Designing a minibinder against a tail terminator

How can a small protein hold on to a surface of strands and loops where greasy side chains lie among charged and polar ones? It has to cover the hydrophobic groups while giving their polar neighbours partners that make up for lost water. That is the problem posed by this tail terminator from Pseudonocardiaceae.

The target sequence: MTPAADALVVLSKALALHLAEAGLVRFPPASPGAGVPCYVEDFPVRDAPDALVLVRLEQGFPSTDLSGYDTPELRVLVRTAATAGWSAGYELAARIRRAVVGARQQTWAAGTDDEVVVLACDANDAGPVREGTDPAGRPVWAVSITINCLEATA

The starting binder, 87 residues long: SIDLEKIKEEVKKILEENIEELKKEAKNIKIIIEIVPEQFGKWRFVFIIEGKGKPFIRNEKVYEEIEKVMEKYNVPNYEVFVVVRPQ

Folding the sequences together gives this model.
């Protein structure tokens, strides 16, 4: 059995793969093709483009031992270049939000080691939220979601 | 208030009475009942079957019977999921 922290990292990867399948991001970030590279958990420290998406676990809620369910909160951060303005980041964040919010009875990353059964995915906010700018002046938008999920089968 | 124990009891009976239909979608069935706490202004009921197969039971008759229980107990603004959880 994967420790709880490792299981929730699987969820971040599953969401990133799901967004990639929808054509919204590239994941893993070295994948060929157009689109913004997507990372999980940590911002890249070197050789990263200005524009990126980060899928990050914010908070897990314990489920009962018998159920195996969690209701984690994830945050999808959309960063753009300082020169791009915040409207472009909002547009991508809004597209990401529309792609995942309202999902019911889905399986994300099906057929992979990162497969997650998603009962429901709900927005925590009415729309993307401006997180502010990073030290380089790059705007960051956040999409905050709560996922009712079942960890992938053994 | 909503009588969660009565709802659990009646839904368990529904799932047991429809076991042959459930076996068409999952194997090695063991019925476990859990209610996920209310979120976003609605009651979300997750009824869990341990088993192997697709992750969700999709049988319309089973859902219709469960929804009758929700109406009987005056549960407002509900969602119902019947989920197959592997071990």
């Amino acid at each position: 059995m994967t420790p709880a922290a490792d299981a929730l990292v699987v969820l971040s990867k599953a969401l990133a793969l799901h967004l990639a399948e929808a054509g919204l991001v590239r994941f893993p970030p070295a994948s060929p093709g157009a689109g913004v590279p997507c990372y999980v958990e940590d911002f890249p420290v070197r050789d990263a483009p200005d524009a990126l998406v980060l899928v990050r676990l914010e908070q897990g809620f314990p489920s009962t031992d018998l159920s195996g369910y969690d209701t984690p909160e994830l945050r999808v951060l959309v960063r753009t270049a300082a020169t791009a303005g915040w409207s472009a980041g909002y547009e991508l964040a809004a597209r990401i939000r529309r792609a995942v919010v309202g999902a019911r009875q889905q399986t994300w990353a099906a057929g992979t080691d990162d497969e997650v059964v998603v009962l429901a995915c709900d927005a925590n906010d009415a729309g993307p939220v401006r997180e502010g700018t990073d030290p380089a002046g790059r705007p960051v938008w956040a999409v905050s979601i709560t996922i009712n999920c079942l960890e992938a089968t053994a | 208030s909503i009588d969660l124990e009565k709802i659990k009891e009646e839904v368990k009976k529904i799932l047991e009475e429809n076991i042959e239909e459930l076996k068409k979608e999952a194997k090695n069935i063991k019925i476990i009942i859990e209610i996920v706490p209310e979120q976003f202004g609605k009651w979300r009921f997750v009824f869990i079957i341990e088993g192997k197969g697709k992750p969700f039971i999709r049988n319309e008759k089973v859902y219709e019977e469960i929804e009758k229980v929700m109406e009987k107990y005056n549960v407002p603004n509900y969602e119902v999921f019947v989920v197959v959880r592997p071990q």

All structures and binding effects here are computed predictions, not experimental findings. Each round makes replacements in the template, the best design so far, and is compared with it. Replaced residues always belong to the binder, and the residues they contact belong to the target.

Round 1 makes V83G. The binder's Val83, in its third strand, just grazes the target's Leu119 and Leu150. Does this favour or disfavour binding?

Result: it is predicted to disfavour binding, and no reliable pose emerges. Glycine removes a hydrophobic side chain and tends to loosen strands, so even a light contact may be costly to replace this way.

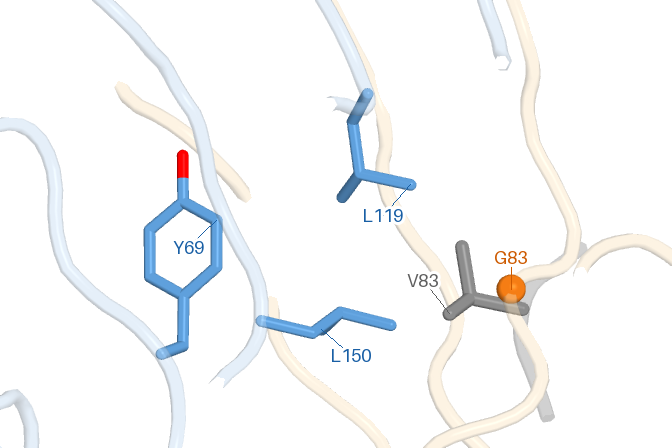
V83G near the target's Tyr69, Leu119 and Leu150, with the old side chain gray, the new one orange and target residues blue. Dashes in these pictures mark polar contacts in a single prediction; the text counts only contacts that most of the models share.

Round 2 makes E50D/E79W. Glu50, in the second strand, has no lasting target contact, while Glu79, in the third, forms a salt bridge with Arg104. Does the pair undermine what the template does well?

Result: yes, the prediction is worse, and the binder cannot be placed with confidence. Tryptophan cannot supply a salt bridge, though either replacement could be responsible.

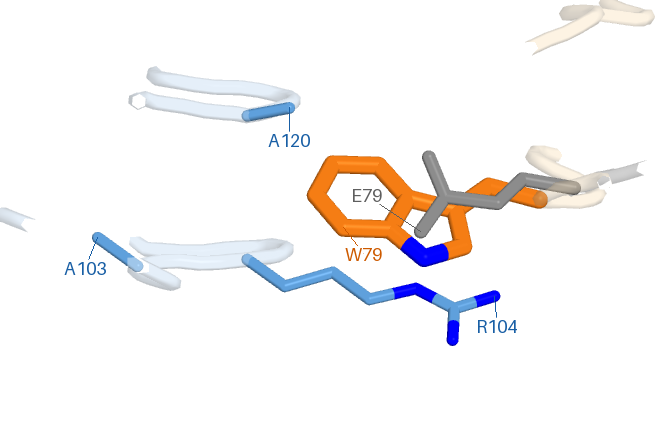
E79W beside the target's Ala103, Arg104 and Ala120.

Round 3 makes E34K/E79Y. Glu34, in the first strand, brushes Ser67, and Glu79 pairs with Arg104. What is the expected outcome?

Result: binding is likely impaired, with no dependable pose. Both replacements remove a negative charge, and losing the partner of Arg104 is a plausible but unseparated cause.

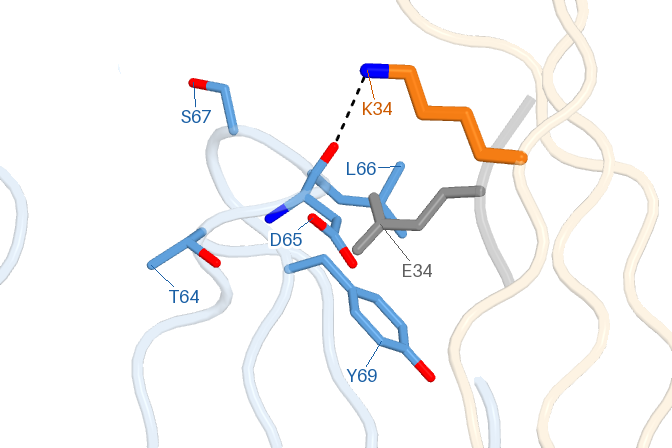
E34K near the target's Leu66, Ser67 and Tyr69.

Round 4 makes F56G. Phe56 sits in a binder loop and lies against Gln105, Gln106, Val117 and Leu119. Is binding favoured or disfavoured?

Result: it is predicted to be disfavoured, and the pose becomes uncertain. The ring probably shields Val117 and Leu119 from water, which glycine cannot do.

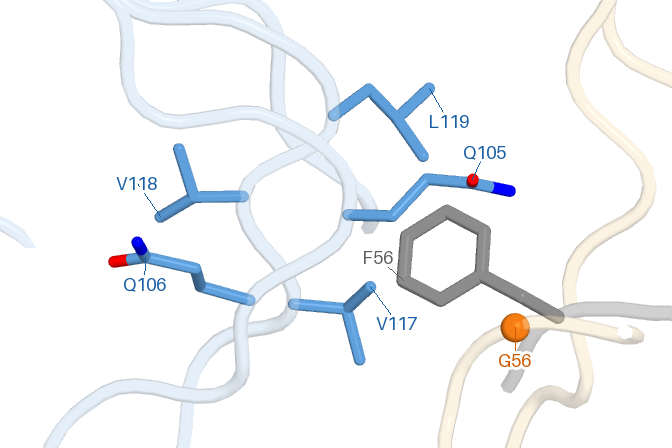
F56G among the target's Gln105, Gln106, Val117 and Leu119.

Round 5 makes E79D, keeping the charge that meets Arg104 on a side chain one carbon shorter. Does this undermine the template?

Result: yes, predicted binding is worse, without a trustworthy pose. Charge alone seems insufficient. Glutamate's reach may matter, as may its better fit to a strand.

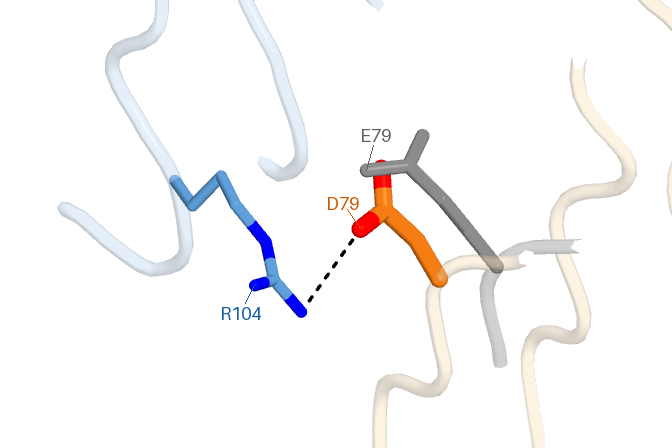
E79D opposite the target's Arg104.

Round 6 makes F56S, putting a small hydroxyl side chain where the ring covers Val117, Leu119 and the nearby glutamines. What should we expect?

Result: binding is likely impaired, and no clear pose is found. Serine can form hydrogen bonds but, like glycine, presumably leaves the hydrophobic patch uncovered.

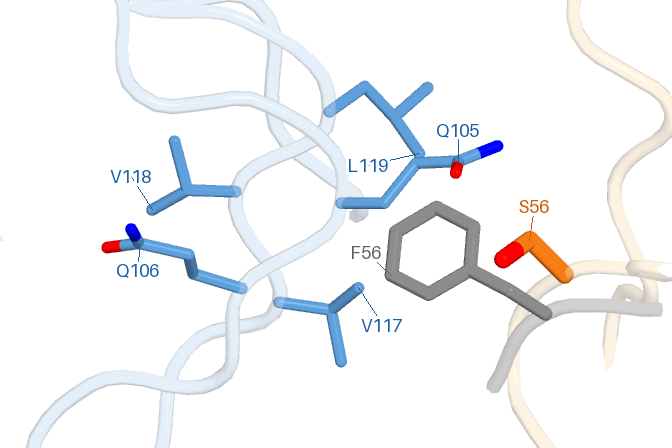
F56S facing the target's Gln105, Gln106, Val117 and Leu119.

Round 7 makes F56R/F81K. Phe56 covers that same patch, and Phe81, in the third strand, rests on Arg104 and Gln105. Does the pair favour binding or disfavour it?

Result: the model says it disfavours binding, and offers no convincing pose. Two rings give way to positive charges near the target's Arg104, so both lost packing and repulsion may contribute.

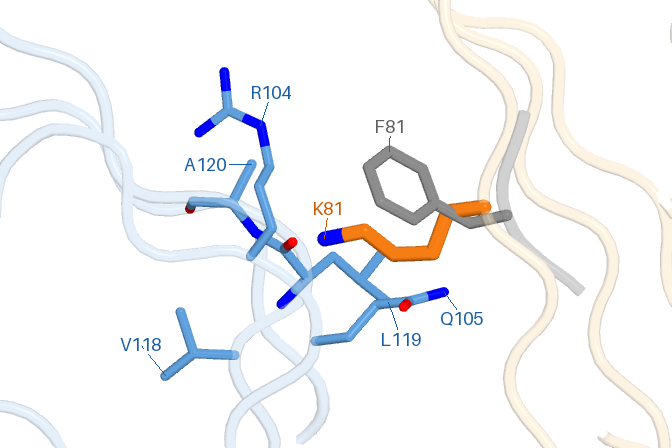
F81K, with the variant laid onto the earlier design's pose, near the target's Arg104, Gln105 and Leu119.

Round 8 makes P37V/P55H. Pro37, in the first strand, has no regular target contact, and Pro55, in a loop, leans on Val117. Is the template undermined?

Result: no, the pair is predicted to build on it, and this design becomes the template. Val37 packs against Tyr69, while His55 keeps the Val117 contact and hydrogen-bonds to Glu115. Valine also suits a strand better than proline does, but the gain cannot be assigned to either replacement alone.

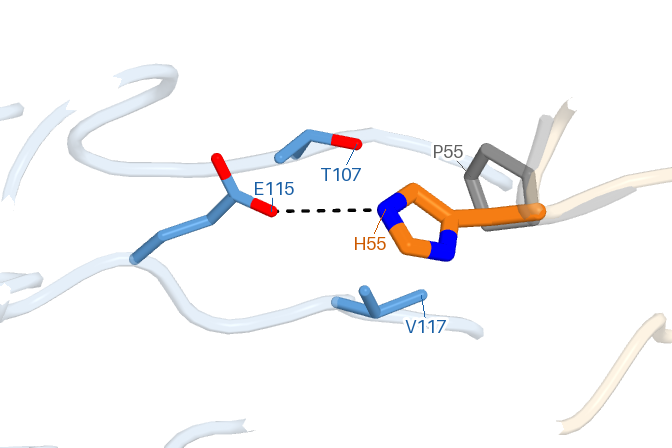
P55H beside the target's Thr107, Glu115 and Val117.

Round 9 makes I35G. Ile35, also in the first strand, presses against Tyr69. What outcome is expected?

Result: binding is likely improved, so Gly35 is carried forward. It makes no steady contact itself. Elsewhere, the binder's Ile48 gains packing on Leu150 and its Phe56 on Gln106, while its Arg44 loses a hydrogen bond to Asn148. Removing bulk may let the binder settle differently against the target.

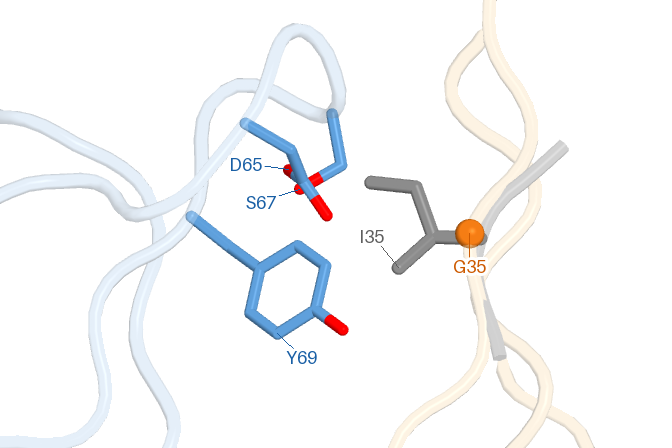
I35G near the target's Asp65, Ser67 and Tyr69.

Round 10 makes F47L. Phe47, in the second strand, has no persistent contact with the target. Is binding favoured or disfavoured?

Result: neither, as the prediction is about the same, and the template stays. Leu47 also stays clear of the target, and the binder's Ile48 loses its Leu150 contact at no evident cost. Either hydrophobic residue seems to serve here.

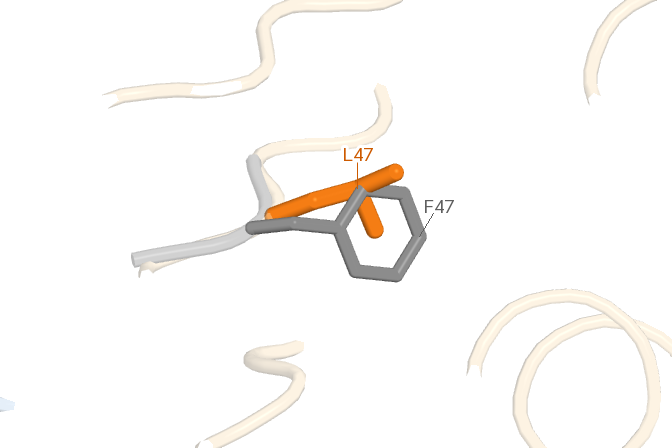
F47L, with no target residue close enough to be drawn.

Round 11 makes V37A, shortening the side chain that packs against Tyr69. Does this undermine the template?

Result: yes, binding is predicted to suffer. Ala37 only skims Tyr69, which suggests that valine's branched side chain provides useful contact with the ring.

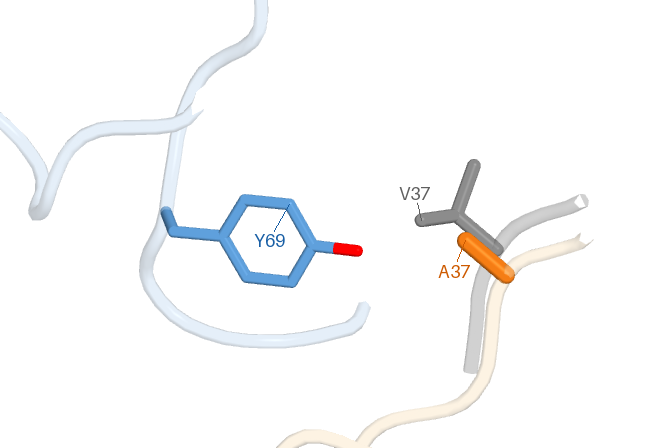
V37A next to the target's Tyr69.

Round 12 makes R58E/E79M. Arg58, in a loop, hydrogen-bonds to the backbone of Gln105, and Glu79 both packs against Arg104 and pairs with its charge. What is the expected effect?

Result: binding is likely to be greatly impaired, and no credible pose remains. Methionine has length but no charge for Arg104, and glutamate cannot donate arginine's hydrogen bond. Either loss, or both, may be to blame.

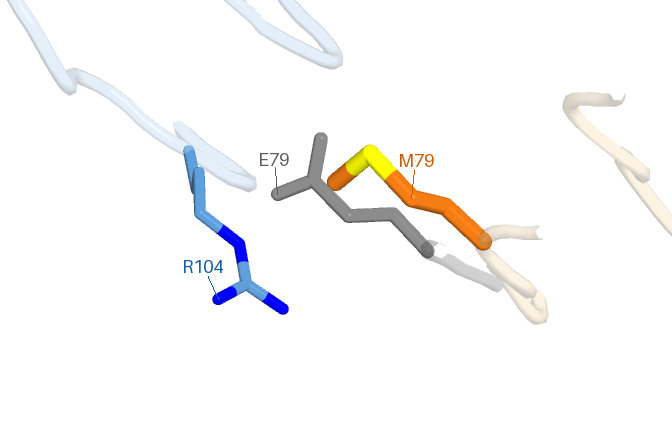
E79M alongside the target's Arg104.

Round 13 makes Q39S/F56G. Gln39, in the first strand, hydrogen-bonds to Asn148, and Phe56 still lies on Gln105, Gln106, Val117 and Leu119. Does the pair favour or disfavour binding?

Result: it is predicted to disfavour binding strongly. Ser39 makes no steady contact, and Gly56 hardly reaches Gln105. The binder's His55 loses Glu115 and Val117, and its Ile48 loses Leu150, while its Lys54 picks up Leu150 and the backbone of Glu151. The loop appears to lose its anchor, in keeping with round 4, though Q39S may add to the damage.

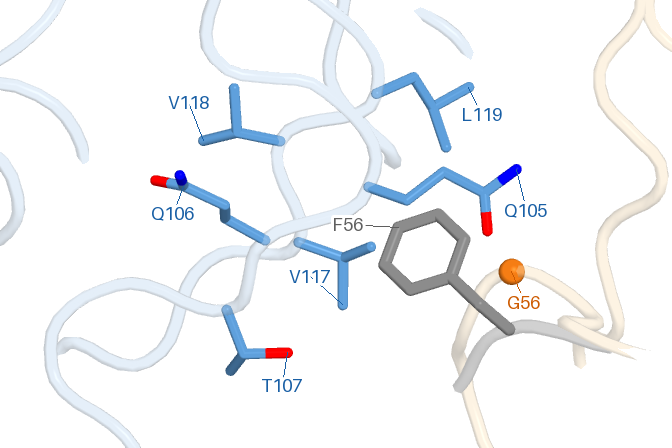
F56G near the target's Gln105, Gln106, Val117 and Leu119.

Round 14 makes F40R/I57F, both in loops. Phe40 rests on Asp122 and Thr146, and Ile57 has no stable target contact. Do these replacements undermine the template?

Result: yes, the prediction is worse. Arg40 instead packs against and hydrogen-bonds to Asn124, and Phe57 finds no steady partner. The binder's Gln39 gains Thr71 and its Ile48 gains Leu66, but these contacts may not repay the loss of the ring at position 40. The effect of I57F is not separated.

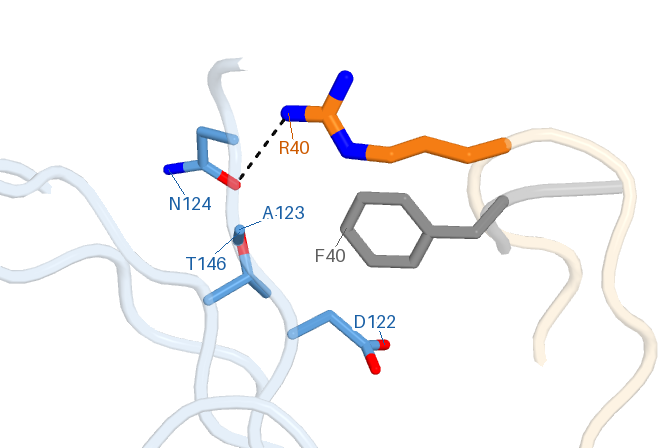
F40R by the target's Asp122, Asn124 and Thr146.

Round 15 makes F40K/R44Q. Phe40 covers Asp122 and Thr146. Arg44, in the second strand, forms a salt bridge with Asp122 but lies close to the like charge of Arg104. What should we expect?

Result: binding is likely to be far poorer. The pose shifts, and the binder's Ile48 leaves Leu150. Lys40 forms a salt bridge with Glu73 and hydrogen bonds to Asn124 and Thr146, while Gln44 hydrogen-bonds to Tyr69 and Asn148. These new polar contacts apparently cannot make up for giving up both the ring and the bridge at Asp122.

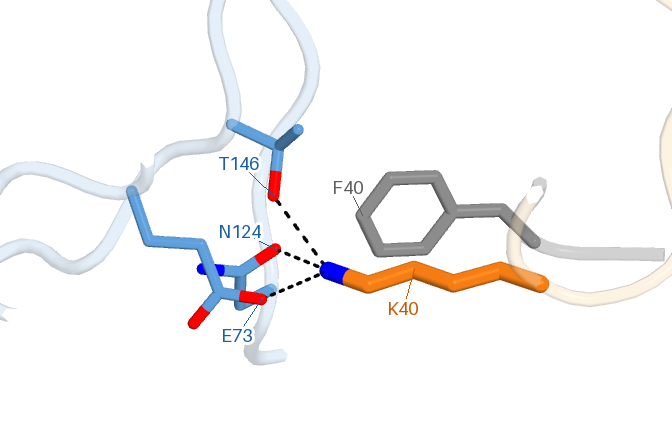
F40K, with the old binder laid onto the new pose, near the target's Glu73, Asn124 and Thr146.

Round 16 makes I31A/H55P. Ile31, in the first strand, has no consistent target contact, and His55 touches Val117 and hydrogen-bonds to Glu115. Is binding favoured or disfavoured?

Result: it is predicted to be favoured, and this becomes the template. Ala31 stays away from the target, and the restored Pro55 keeps only Val117. The binder's Ile48 gains Leu66, while its Tyr63 loses a hydrogen bond to Gln105. The contacts do not clearly explain the gain, but the bond to Glu115 seems dispensable.

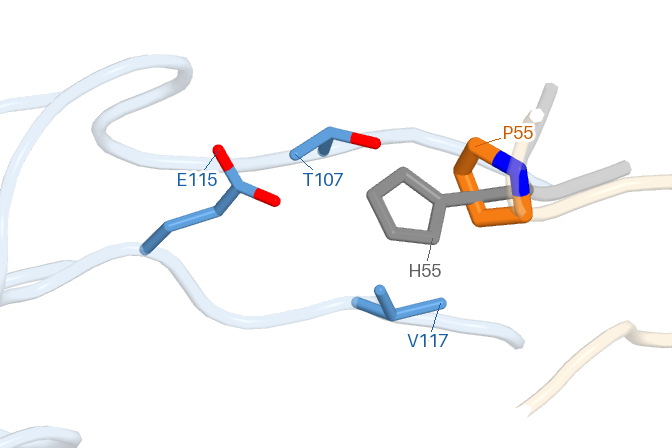
H55P beside the target's Thr107, Glu115 and Val117.

Round 17 makes F40K alone, replacing the ring that lies on Asp122 and Thr146. Does it undermine the template?

Result: yes, predicted binding declines. Lys40 packs on Asp122 and hydrogen-bonds to Asn124, but loses Thr146. Although a nearby aspartate might seem to invite a positive charge, a flat ring probably covers this surface better, consistent with rounds 14 and 15.

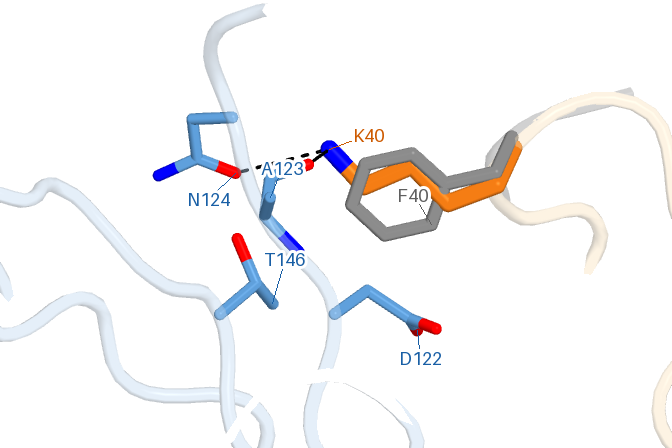
F40K near the target's Asp122, Asn124 and Thr146.

Round 18 makes R58S. Arg58 now hydrogen-bonds to Gln105. What is the expected outcome?

Result: binding is likely comparable, and the template stays. Ser58 has no lasting contact, so the hydrogen bond seems to add little. This hints that round 12 suffered more from E79M, or from a negative charge at position 58, than from losing arginine.

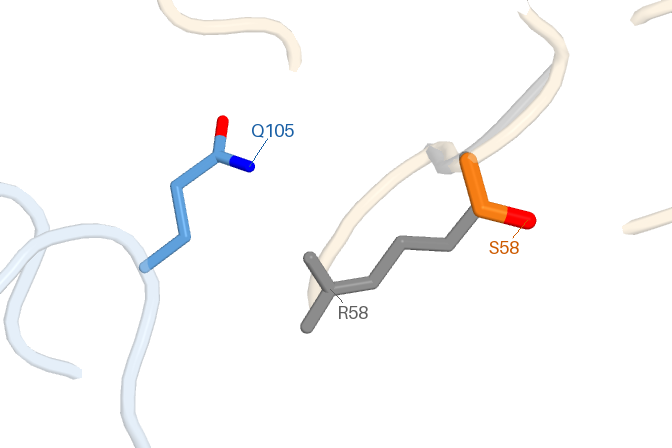
R58S near the target's Gln105.

The best design overall comes from round 16 and differs from the start by I31A/I35G/P37V. It is predicted to bind far better than the starting design, with a confidently modelled interface.

Its sequence: SIDLEKIKEEVKKILEENIEELKKEAKNIKAIIEGVVEQFGKWRFVFIIEGKGKPFIRNEKVYEEIEKVMEKYNVPNYEVFVVVRPQ

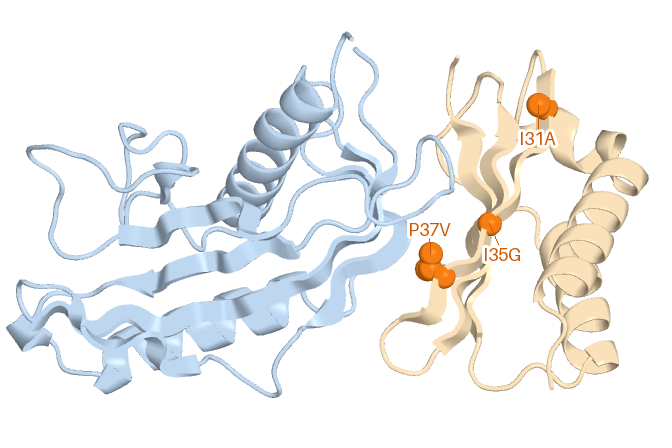
The whole final complex, with the target pale blue, the binder pale orange and side chains that differ from the start as orange spheres.

So what does this target want from a binder? The predictions favour hydrophobic cover, with Phe56 over the target's Val117 and Leu119, Phe40 over Asp122 and Thr146, Val37 against Thr64 and Tyr69, and Val83 against Leu119 and Leu150. The binder's Ile33, Val46, Ile48, Pro55 and Phe81 extend this packing, though none is tested alone. Beside Tyr69, glycine is preferred to isoleucine at position 35.

Among polar contacts, the predictions favour a full-length glutamate at position 79 to meet the target's Arg104. The bridge from the binder's Arg44 to Asp122 and the bond from its Gln39 to Asn148 look worth keeping, on less direct evidence, while positions 47 and 58 tolerate leucine and serine respectively. They argue against shrinking side chains at positions 37, 56 and 83, shortening or neutralising Glu79, and trading the interface rings for positive charges, even when new hydrogen bonds come with them.